Minibinder variants against Gemmatimonas Dps

Target, the DNA starvation/stationary phase protection protein Dps from Gemmatimonas: MSNKTDLSTHFHTRIDLPAETRAAMGMILNERLADYLDLERQAKQAHWNVRGARFQQLHELFDATAGLAVGWSDELAERAGQLGVPAEGTLPVIAERSRLSKAPLMVDHADEWVHVVAEALASCANAARANIEEASDADDAITADLLTRITSETDKQLWFVESHLEPEPK

Starting binder: RLVRRIRTIFVANLYLYRLARQDGRSTPEEVEQARQAASESRRALRQAIEAAYRAQGGKDYRAAARR

This is the structural model for those sequences.
Amino acid sequence: MSNKTDLSTHFHTRIDLPAETRAAMGMILNERLADYLDLERQAKQAHWNVRGARFQQLHELFDATAGLAVGWSDELAERAGQLGVPAEGTLPVIAERSRLSKAPLMVDHADEWVHVVAEALASCANAARANIEEASDADDAITADLLTRITSETDKQLWFVESHLEPEPK
Amino acid sequence: RLVRRIRTIFVANLYLYRLARQDGRSTPEEVEQARQAASESRRALRQAIEAAYRAQGGKDYRAAARR
């Protein structure tokens, strides 16, 4: 009966991390799960609605971004499950919990979609980056490693997307 | 052991901070107090880890290497 006695892990596991550690890590993972599921939706919105001279390039880039977000979301959810914490990824939960800025439904120029997706990627990566140290300090090196890899891959995708914001050479 | 006890406090404070942000019943002041408690216990944990590392024969070789 250590801290508060009501720390919530729902499922038992043979993983030898303390229950309070597993509960705290599960909350962090579910917070990022909401962000990354929202990222998938925003990337798809951009994918469906982008127009202009760069249509095919951006259409494919945003679709690839959404595909990556699905994979990252699955890894976050499954790590929470491994720790005995239920994954929480339904649409009402995502709408309440995501820290991403609200994306518009439509914009006037393709660069606005590039900004929307870049901001979503950055928000995801920056939050996950802060969680790496929290996981390390909680002595959950495996969650820290997972968050490090997902953050690294998110940063790379952010670079791909942001590079469309450069002044175009003429 | 002291590091393990301090880590337990940090982890509890981290969980309570995350819960306060999510549950919708906490005021902004209560959320900020929880954040500060997590931050303070994190700092104490890092200090305790460093002190334990030095006491266990880690010596100051890393400090000397930084000169």

Every structure and effect on binding described here is a computer prediction, not a measurement.

1. In the starting binder, the first working design, Tyr15 rests against target Leu7, Ala23, Ala24 and Met27, Leu45 touches target Asp137, and Arg46 forms salt bridges with target Glu133 and Asp137. Is the design with Tyr15Phe, Leu45Phe and Arg46Tyr predicted to bind more tightly?

Result: No, far less tightly in the prediction, and it cannot be placed reliably on the target. Aromatic rings may crowd the target's acidic patch, but no single mutation can be blamed.

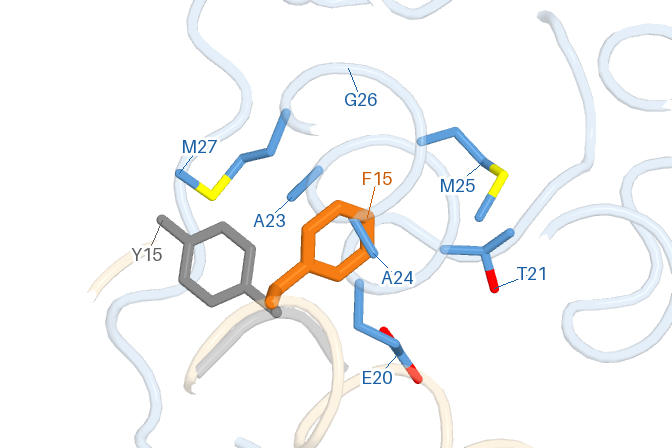
Tyr15Phe laid onto the earlier pose near target Ala23, Ala24 and Met27, with the old side chain gray, the new one orange and target residues blue. Only one of the repeated predictions is pictured each time, with dashes for its possible hydrogen bonds; a bond that most other predictions lack is treated as absent in the text.

2. Binder Arg7 hydrogen-bonds to the backbone of target Asp137 and touches Ala138 and Asp139, while binder Arg21 lies near the like-charged target Arg99. True or false: with Arg7Tyr and Arg21Asp, predicted binding falls below the working design's?

Result: True, it is predicted to bind far less well, with no dependable pose. Aspartate ought to suit a nearby arginine, so losing binder Arg7 is a plausible cause, though untested alone.

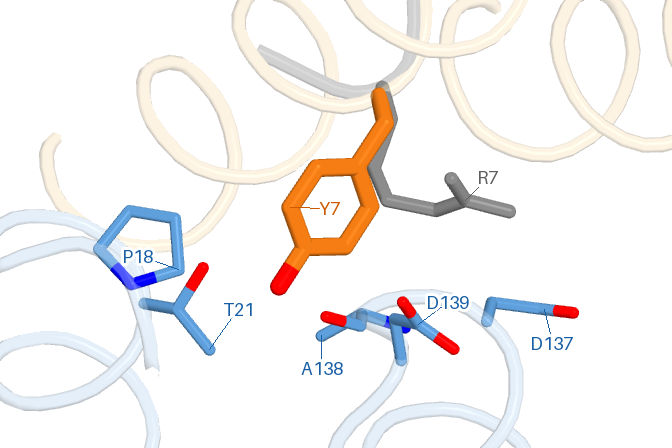
Arg7Tyr laid onto the earlier pose beside target Asp137, Ala138 and Asp139.

3. Arg42, on the binder's second helix, forms salt bridges with target Glu133 and Asp137. Does predicted binding get worse or better with Arg42Lys?

Result: Worse, most likely, and the pose becomes uncertain. Lysine keeps the charge, which suggests that arginine's reach and broad hydrogen-bonding tip matter for spanning these carboxylates.

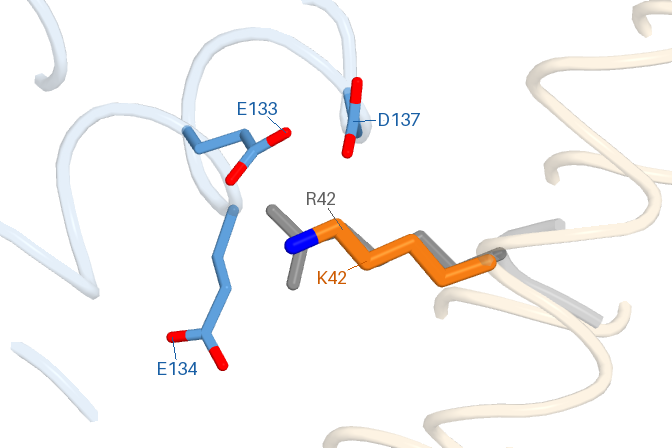
Arg42Lys beside target Glu133, Glu134 and Asp137.

4. On the binder's first helix, Ala12 has no steady target contact and Lys19's position is initially held by a leucine that leans on target Met27. If we make Ala12Ile and Leu19Lys, do we lose predicted affinity?

Result: No, we are predicted to gain it, and this becomes the working design. Binder Ile12 and Thr8 now touch target Glu20, while Lys19 keeps the contact with target Met27. The added packing may help, as may a positive charge near an acidic surface.

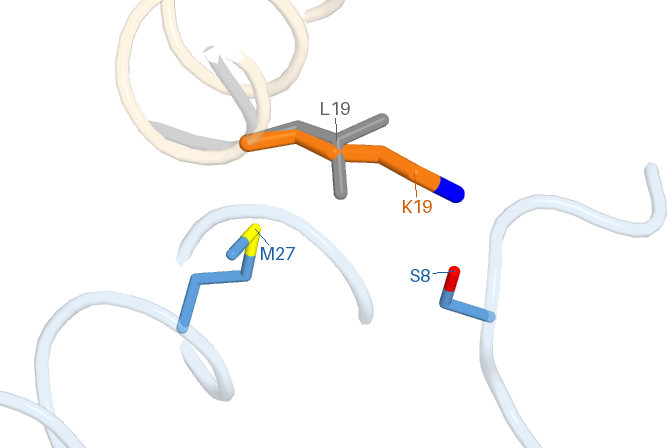
Leu19Lys with target Ser8 and Met27.

5. Binder Val11 nestles against target Glu20, Thr21 and Ala138, while Asp23, in the binder's loop, makes no lasting contact. Is the design with Val11Pro and Asp23Asn expected to bind more tightly than the working design?

Result: No, it is expected to bind far less tightly, and no trustworthy pose emerges. Proline lacks the backbone hydrogen a helix needs, so it probably distorts the first helix, although the loop mutation may contribute.

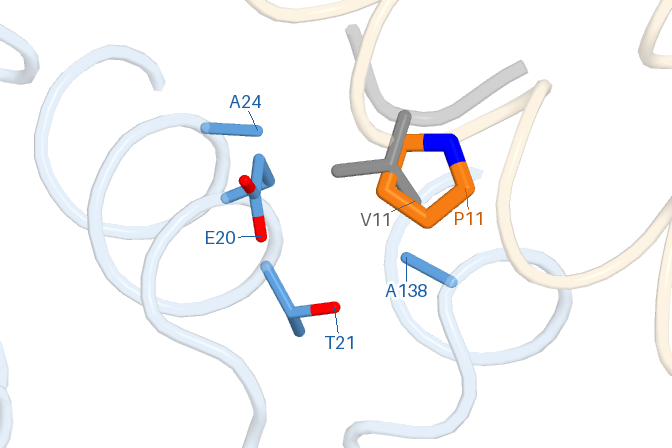
Val11Pro near target Glu20, Thr21 and Ala138.

6. Binder Arg18 lies against target Met27, Ile28 and Glu31 and forms salt bridges with Glu31 and Glu134, close to the target's Arg32 and Arg99. True or false: with Arg18Tyr, the binder is no longer predicted to bind as well?

Result: False; predicted binding is far better, and this is the new working design. Tyr18 presses against target Ile28, Glu31 and Glu134 and hydrogen-bonds to Asn131 and Glu134. Binder Leu14 gains contact with target Ile28, though binder Arg42 loses its bridge to target Glu133. The ring probably fills this site while its hydroxyl satisfies polar neighbors, without repelling the target's arginines.

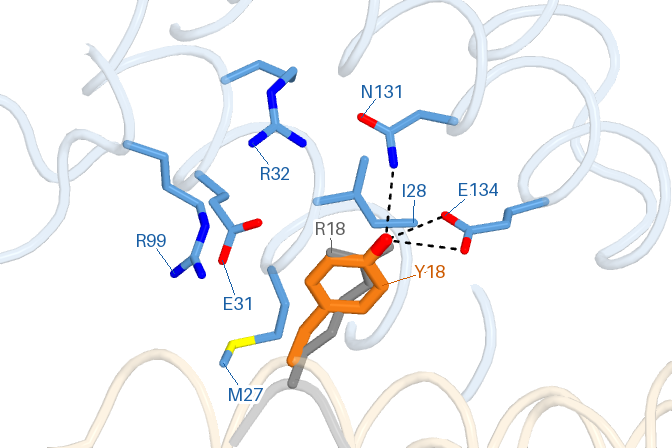
Arg18Tyr among target Ile28, Glu31, Arg32, Arg99, Asn131 and Glu134.

7. In the working design, binder Ile12 now touches target Leu7. Is predicted binding worse or better with Ile12Asn?

Result: Most likely neither, so Ile12 stays. Asn12 only grazes target Glu20, and binder Arg42 regains its bridge to target Glu133. A hydrophobic side chain seems dispensable here.

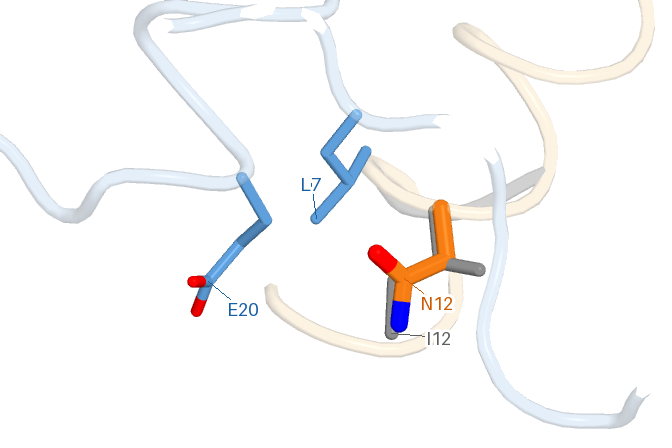
Ile12Asn with target Leu7 and Glu20.

8. Binder Val11 still meets target Glu20, Thr21 and Ala138. If we make Val11Leu, do we lose modelled affinity?

Result: Yes, modelled affinity falls. Leu11 touches the same residues and binder Gln22 gains packing against target Glu31, but binder Leu14 loses target Ile28. The longer side chain may nudge the helix out of its close fit.

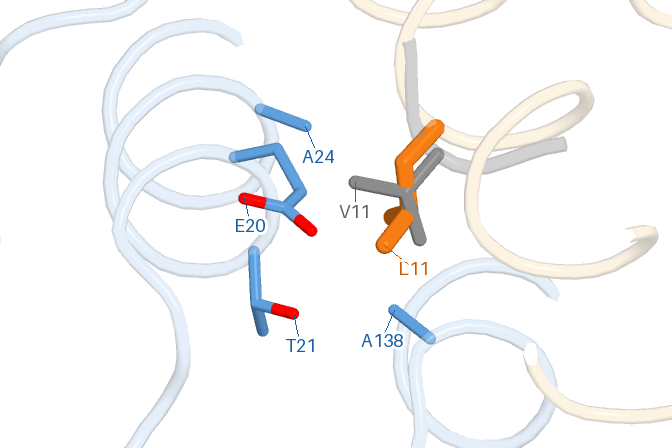
Val11Leu near target Glu20, Thr21, Ala24 and Ala138.

9. Binder Val11 contacts target Glu20, Thr21 and Ala138, and binder Lys19 touches target Met27. Binder Gln22 lies against target Met27 and Arg97, hydrogen-bonding to the Met27 backbone and Glu31. Do Val11Leu, Lys19Gln and Gln22His give tighter predicted binding?

Result: No, predicted binding is much weaker. Leu11 keeps its partners, Gln19 scarcely reaches target Met27, and His22 holds target Glu31 and Arg97 but loses Met27. Despite new polar contacts elsewhere, binder Phe10, Leu14 and Tyr18 each lose some packing. The drop exceeds that of Val11Leu alone, perhaps because the hold around target Met27 loosens.

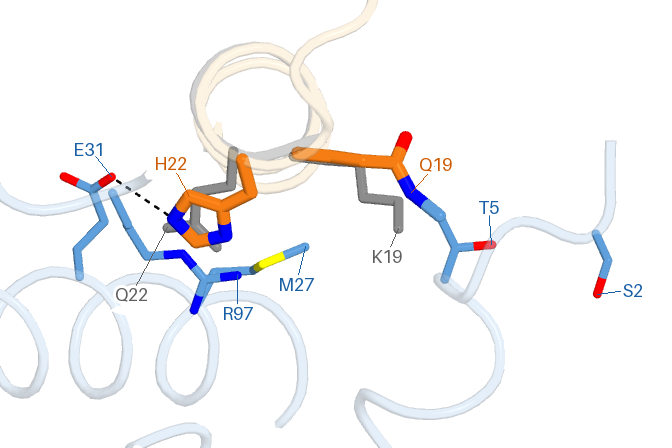
Gln22His and Lys19Gln near target Met27, Glu31 and Arg97.

10. Binder Val11 sits against target Glu20, Thr21 and Ala138, and binder Tyr15 covers target Leu7, Ala23, Ala24 and Met27. True or false: Val11Phe with Tyr15Arg weakens predicted binding?

Result: True, the predicted loss is large, and the binder's placement is unreliable. Phenylalanine may be too bulky for valine's niche, and arginine would bring charge onto a nonpolar patch. Either or both could be responsible.

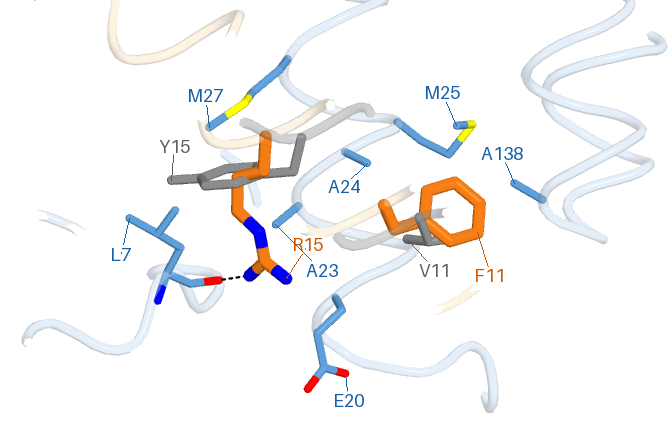
Tyr15Arg and Val11Phe near target Leu7, Glu20, Ala24, Met27 and Ala138.

11. Binder Leu14 touches target Ile28 and Glu134, and binder Gln22 engages target Met27, Glu31 and Arg97. Does computed binding get worse or better with Leu14Lys and Gln22Gly?

Result: Far worse, most likely, with no credible pose to inspect. Lysine may bury a charge beside target Ile28, while glycine gives up glutamine's hydrogen bonds and tends to loosen helices.

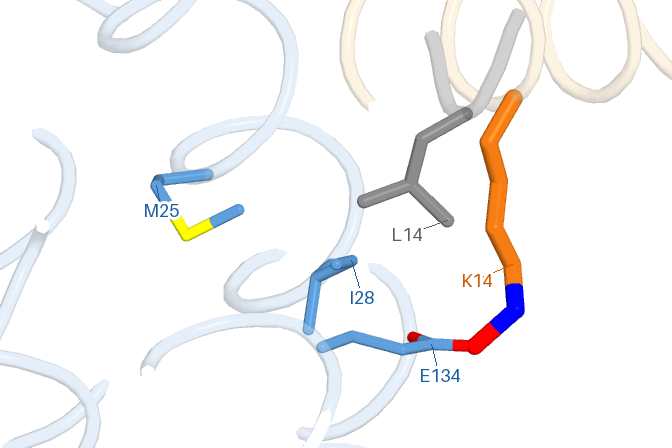
Leu14Lys beside target Met25, Ile28 and Glu134.

12. Binder Leu16, on the first helix, and Arg67, at the chain's end, have no steady target contact, while loop residue Gly24 just brushes target Glu96. If we make Leu16Phe, Gly24Lys and Arg67Gln, do we lose predicted affinity?

Result: No, predicted affinity rises, and all three enter the working design. Phe16 reaches target Leu7, Lys24 forms a salt bridge with target Glu96, and Gln67 has no steady partner. Binder Gln22 adds packing against target Glu31, and binder Arg42 bridges to target Glu133 again. The wider footprint probably helps, but the credit cannot be divided.

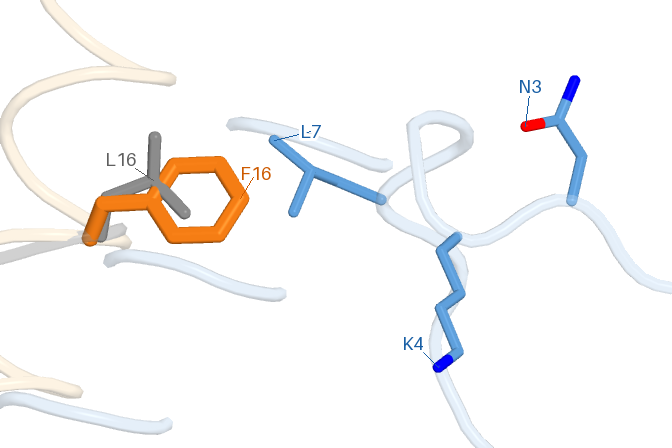
Leu16Phe near target Asn3, Lys4 and Leu7.

13. Binder Arg21 now forms a salt bridge with target Glu31, although it touches target Arg99 and lies near Arg32. Is the Arg21Gln design predicted to bind more tightly than the working design?

Result: No, less tightly in the prediction. Gln21 hydrogen-bonds to target Arg99, but the salt bridge goes, as do binder Leu14's contact with target Ile28 and binder Gln22's bond to the target Met27 backbone. These losses apparently outweigh the relief from repulsion and some new packing elsewhere.

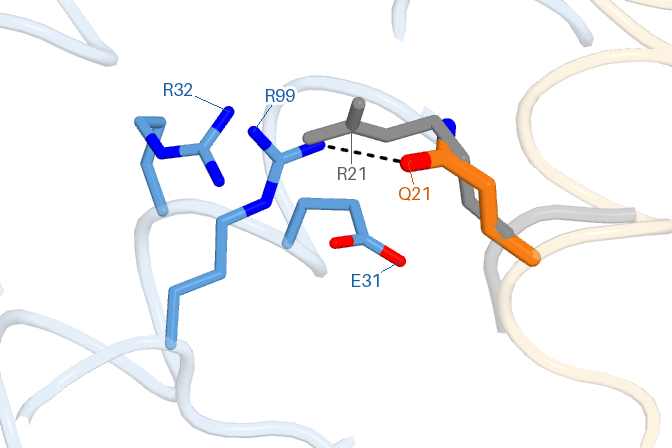
Arg21Gln with target Glu31, Arg32 and Arg99.

14. Binder Val11 meets target Glu20, Thr21 and Ala138. Binder Tyr15 covers target Leu7, Ala23, Ala24 and Met27, the last shared with binder Lys19. True or false: with Val11Lys, Tyr15Phe and Lys19Ile, the binder is expected to bind less well?

Result: True, expected binding is weaker. Lys11 adds a salt bridge to target Glu20 and a hydrogen bond to Thr21, Phe15 also reaches target Thr5 and Asp6, and Ile19 keeps target Met27. Binder Thr8 loses target Glu20, but overall the contacts do not explain the decline.

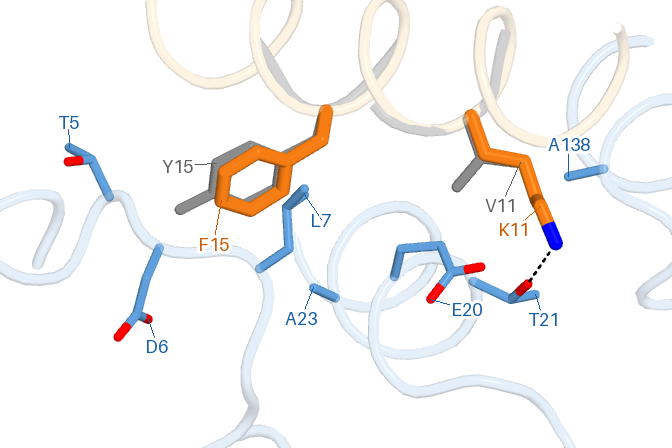
Tyr15Phe and Val11Lys near target Thr5, Asp6, Leu7, Glu20 and Thr21.

15. Binder Arg46 pairs with the charges of target Glu133 and Asp137. Does Arg46His make predicted binding worse or better?

Result: Most likely neither, and the working design keeps Arg46. His46 touches and hydrogen-bonds to target Asp137, which may suffice while binder Arg42 still bridges both acids.

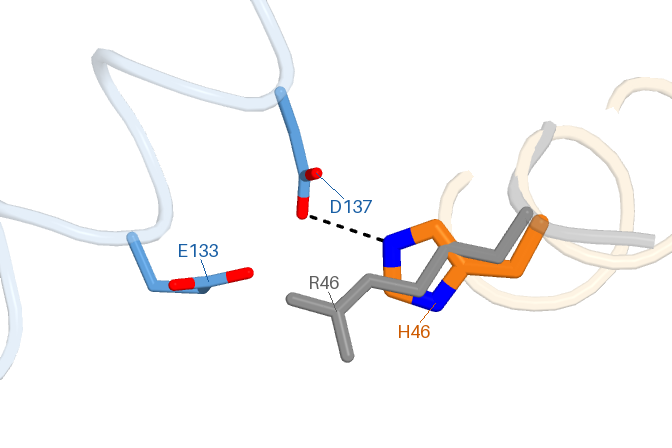
Arg46His beside target Glu133 and Asp137.

16. Binder Thr8 touches target Glu20, binder Phe10 lies on target Asp137 and Ala138, and binder Lys24 bridges to target Glu96. Do Thr8Lys, Phe10Lys and Lys24Trp cost us computed affinity?

Result: Yes, computed affinity falls. Lys8 still touches target Glu20, and Trp24 meets target Glu96 without a salt bridge. Lys10 keeps target Asp137 and hydrogen-bonds to the Glu134 backbone, but loses Ala138. Removing the ring at binder position 10 is a plausible cause, though not isolated.

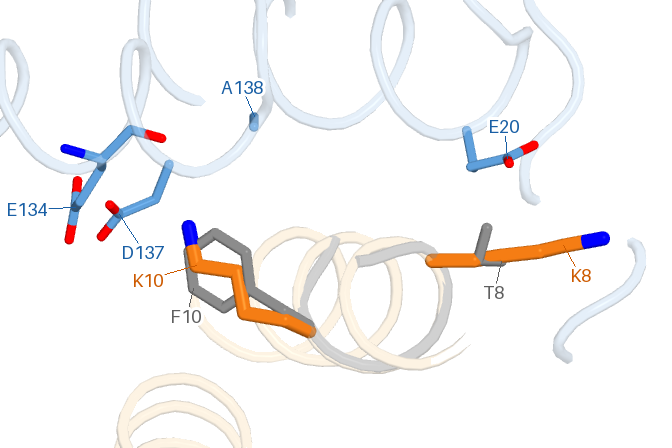
Phe10Lys and Thr8Lys near target Glu20, Glu134, Asp137 and Ala138.

17. Lys24, in the binder's loop, forms a salt bridge with target Glu96. Is the Lys24Asn design predicted to bind more tightly than the working design?

Result: No, about as tightly in the prediction, so Lys24 stays. Asn24 touches and hydrogen-bonds to target Glu96, suggesting that a neutral polar contact serves as well as a charged one.

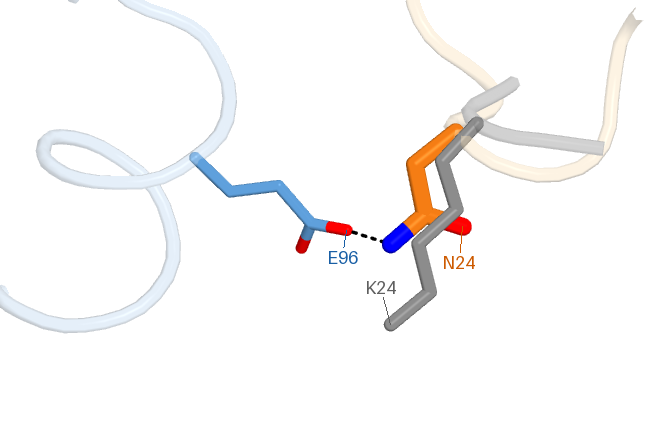
Lys24Asn beside target Glu96.

The best overall is design 12, which carries Ala12Ile, Leu16Phe, Arg18Tyr, Leu19Lys, Gly24Lys and Arg67Gln and is predicted to bind far better than the start.

Its sequence: RLVRRIRTIFVINLYFYYKARQDKRSTPEEVEQARQAASESRRALRQAIEAAYRAQGGKDYRAAARQ

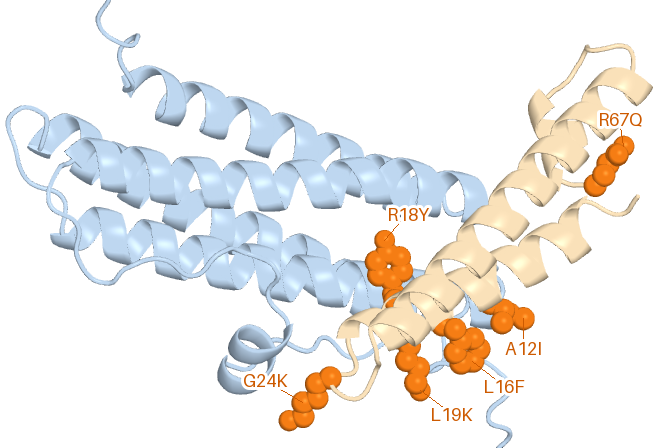
The final complex, with the target pale blue, the binder pale orange and side chains that differ from the start as orange spheres.

Against this target, the predictions favor a first helix with an uncharged core of Phe10, Val11, Leu14, Tyr15 and Tyr18. The clearest preferences are tyrosine over arginine at 18, where it packs and hydrogen-bonds amid mixed charges, and compact valine at 11. Support for rings at 10 and 15, leucine at 14, and the backbone-binding Arg7 and Gln22 comes only from combined mutations.

Around that core, they favor binder Arg21 facing target Glu31 and binder Arg42 facing target Glu133 and Asp137. Binder positions 12 and 24 tolerate asparagine, and 46 tolerates histidine. The predictions argue against lysine at 42, glutamine at 21 and larger residues at 11, and, less directly, against proline or glycine in the first helix and positive charge at 10, 14 or 15.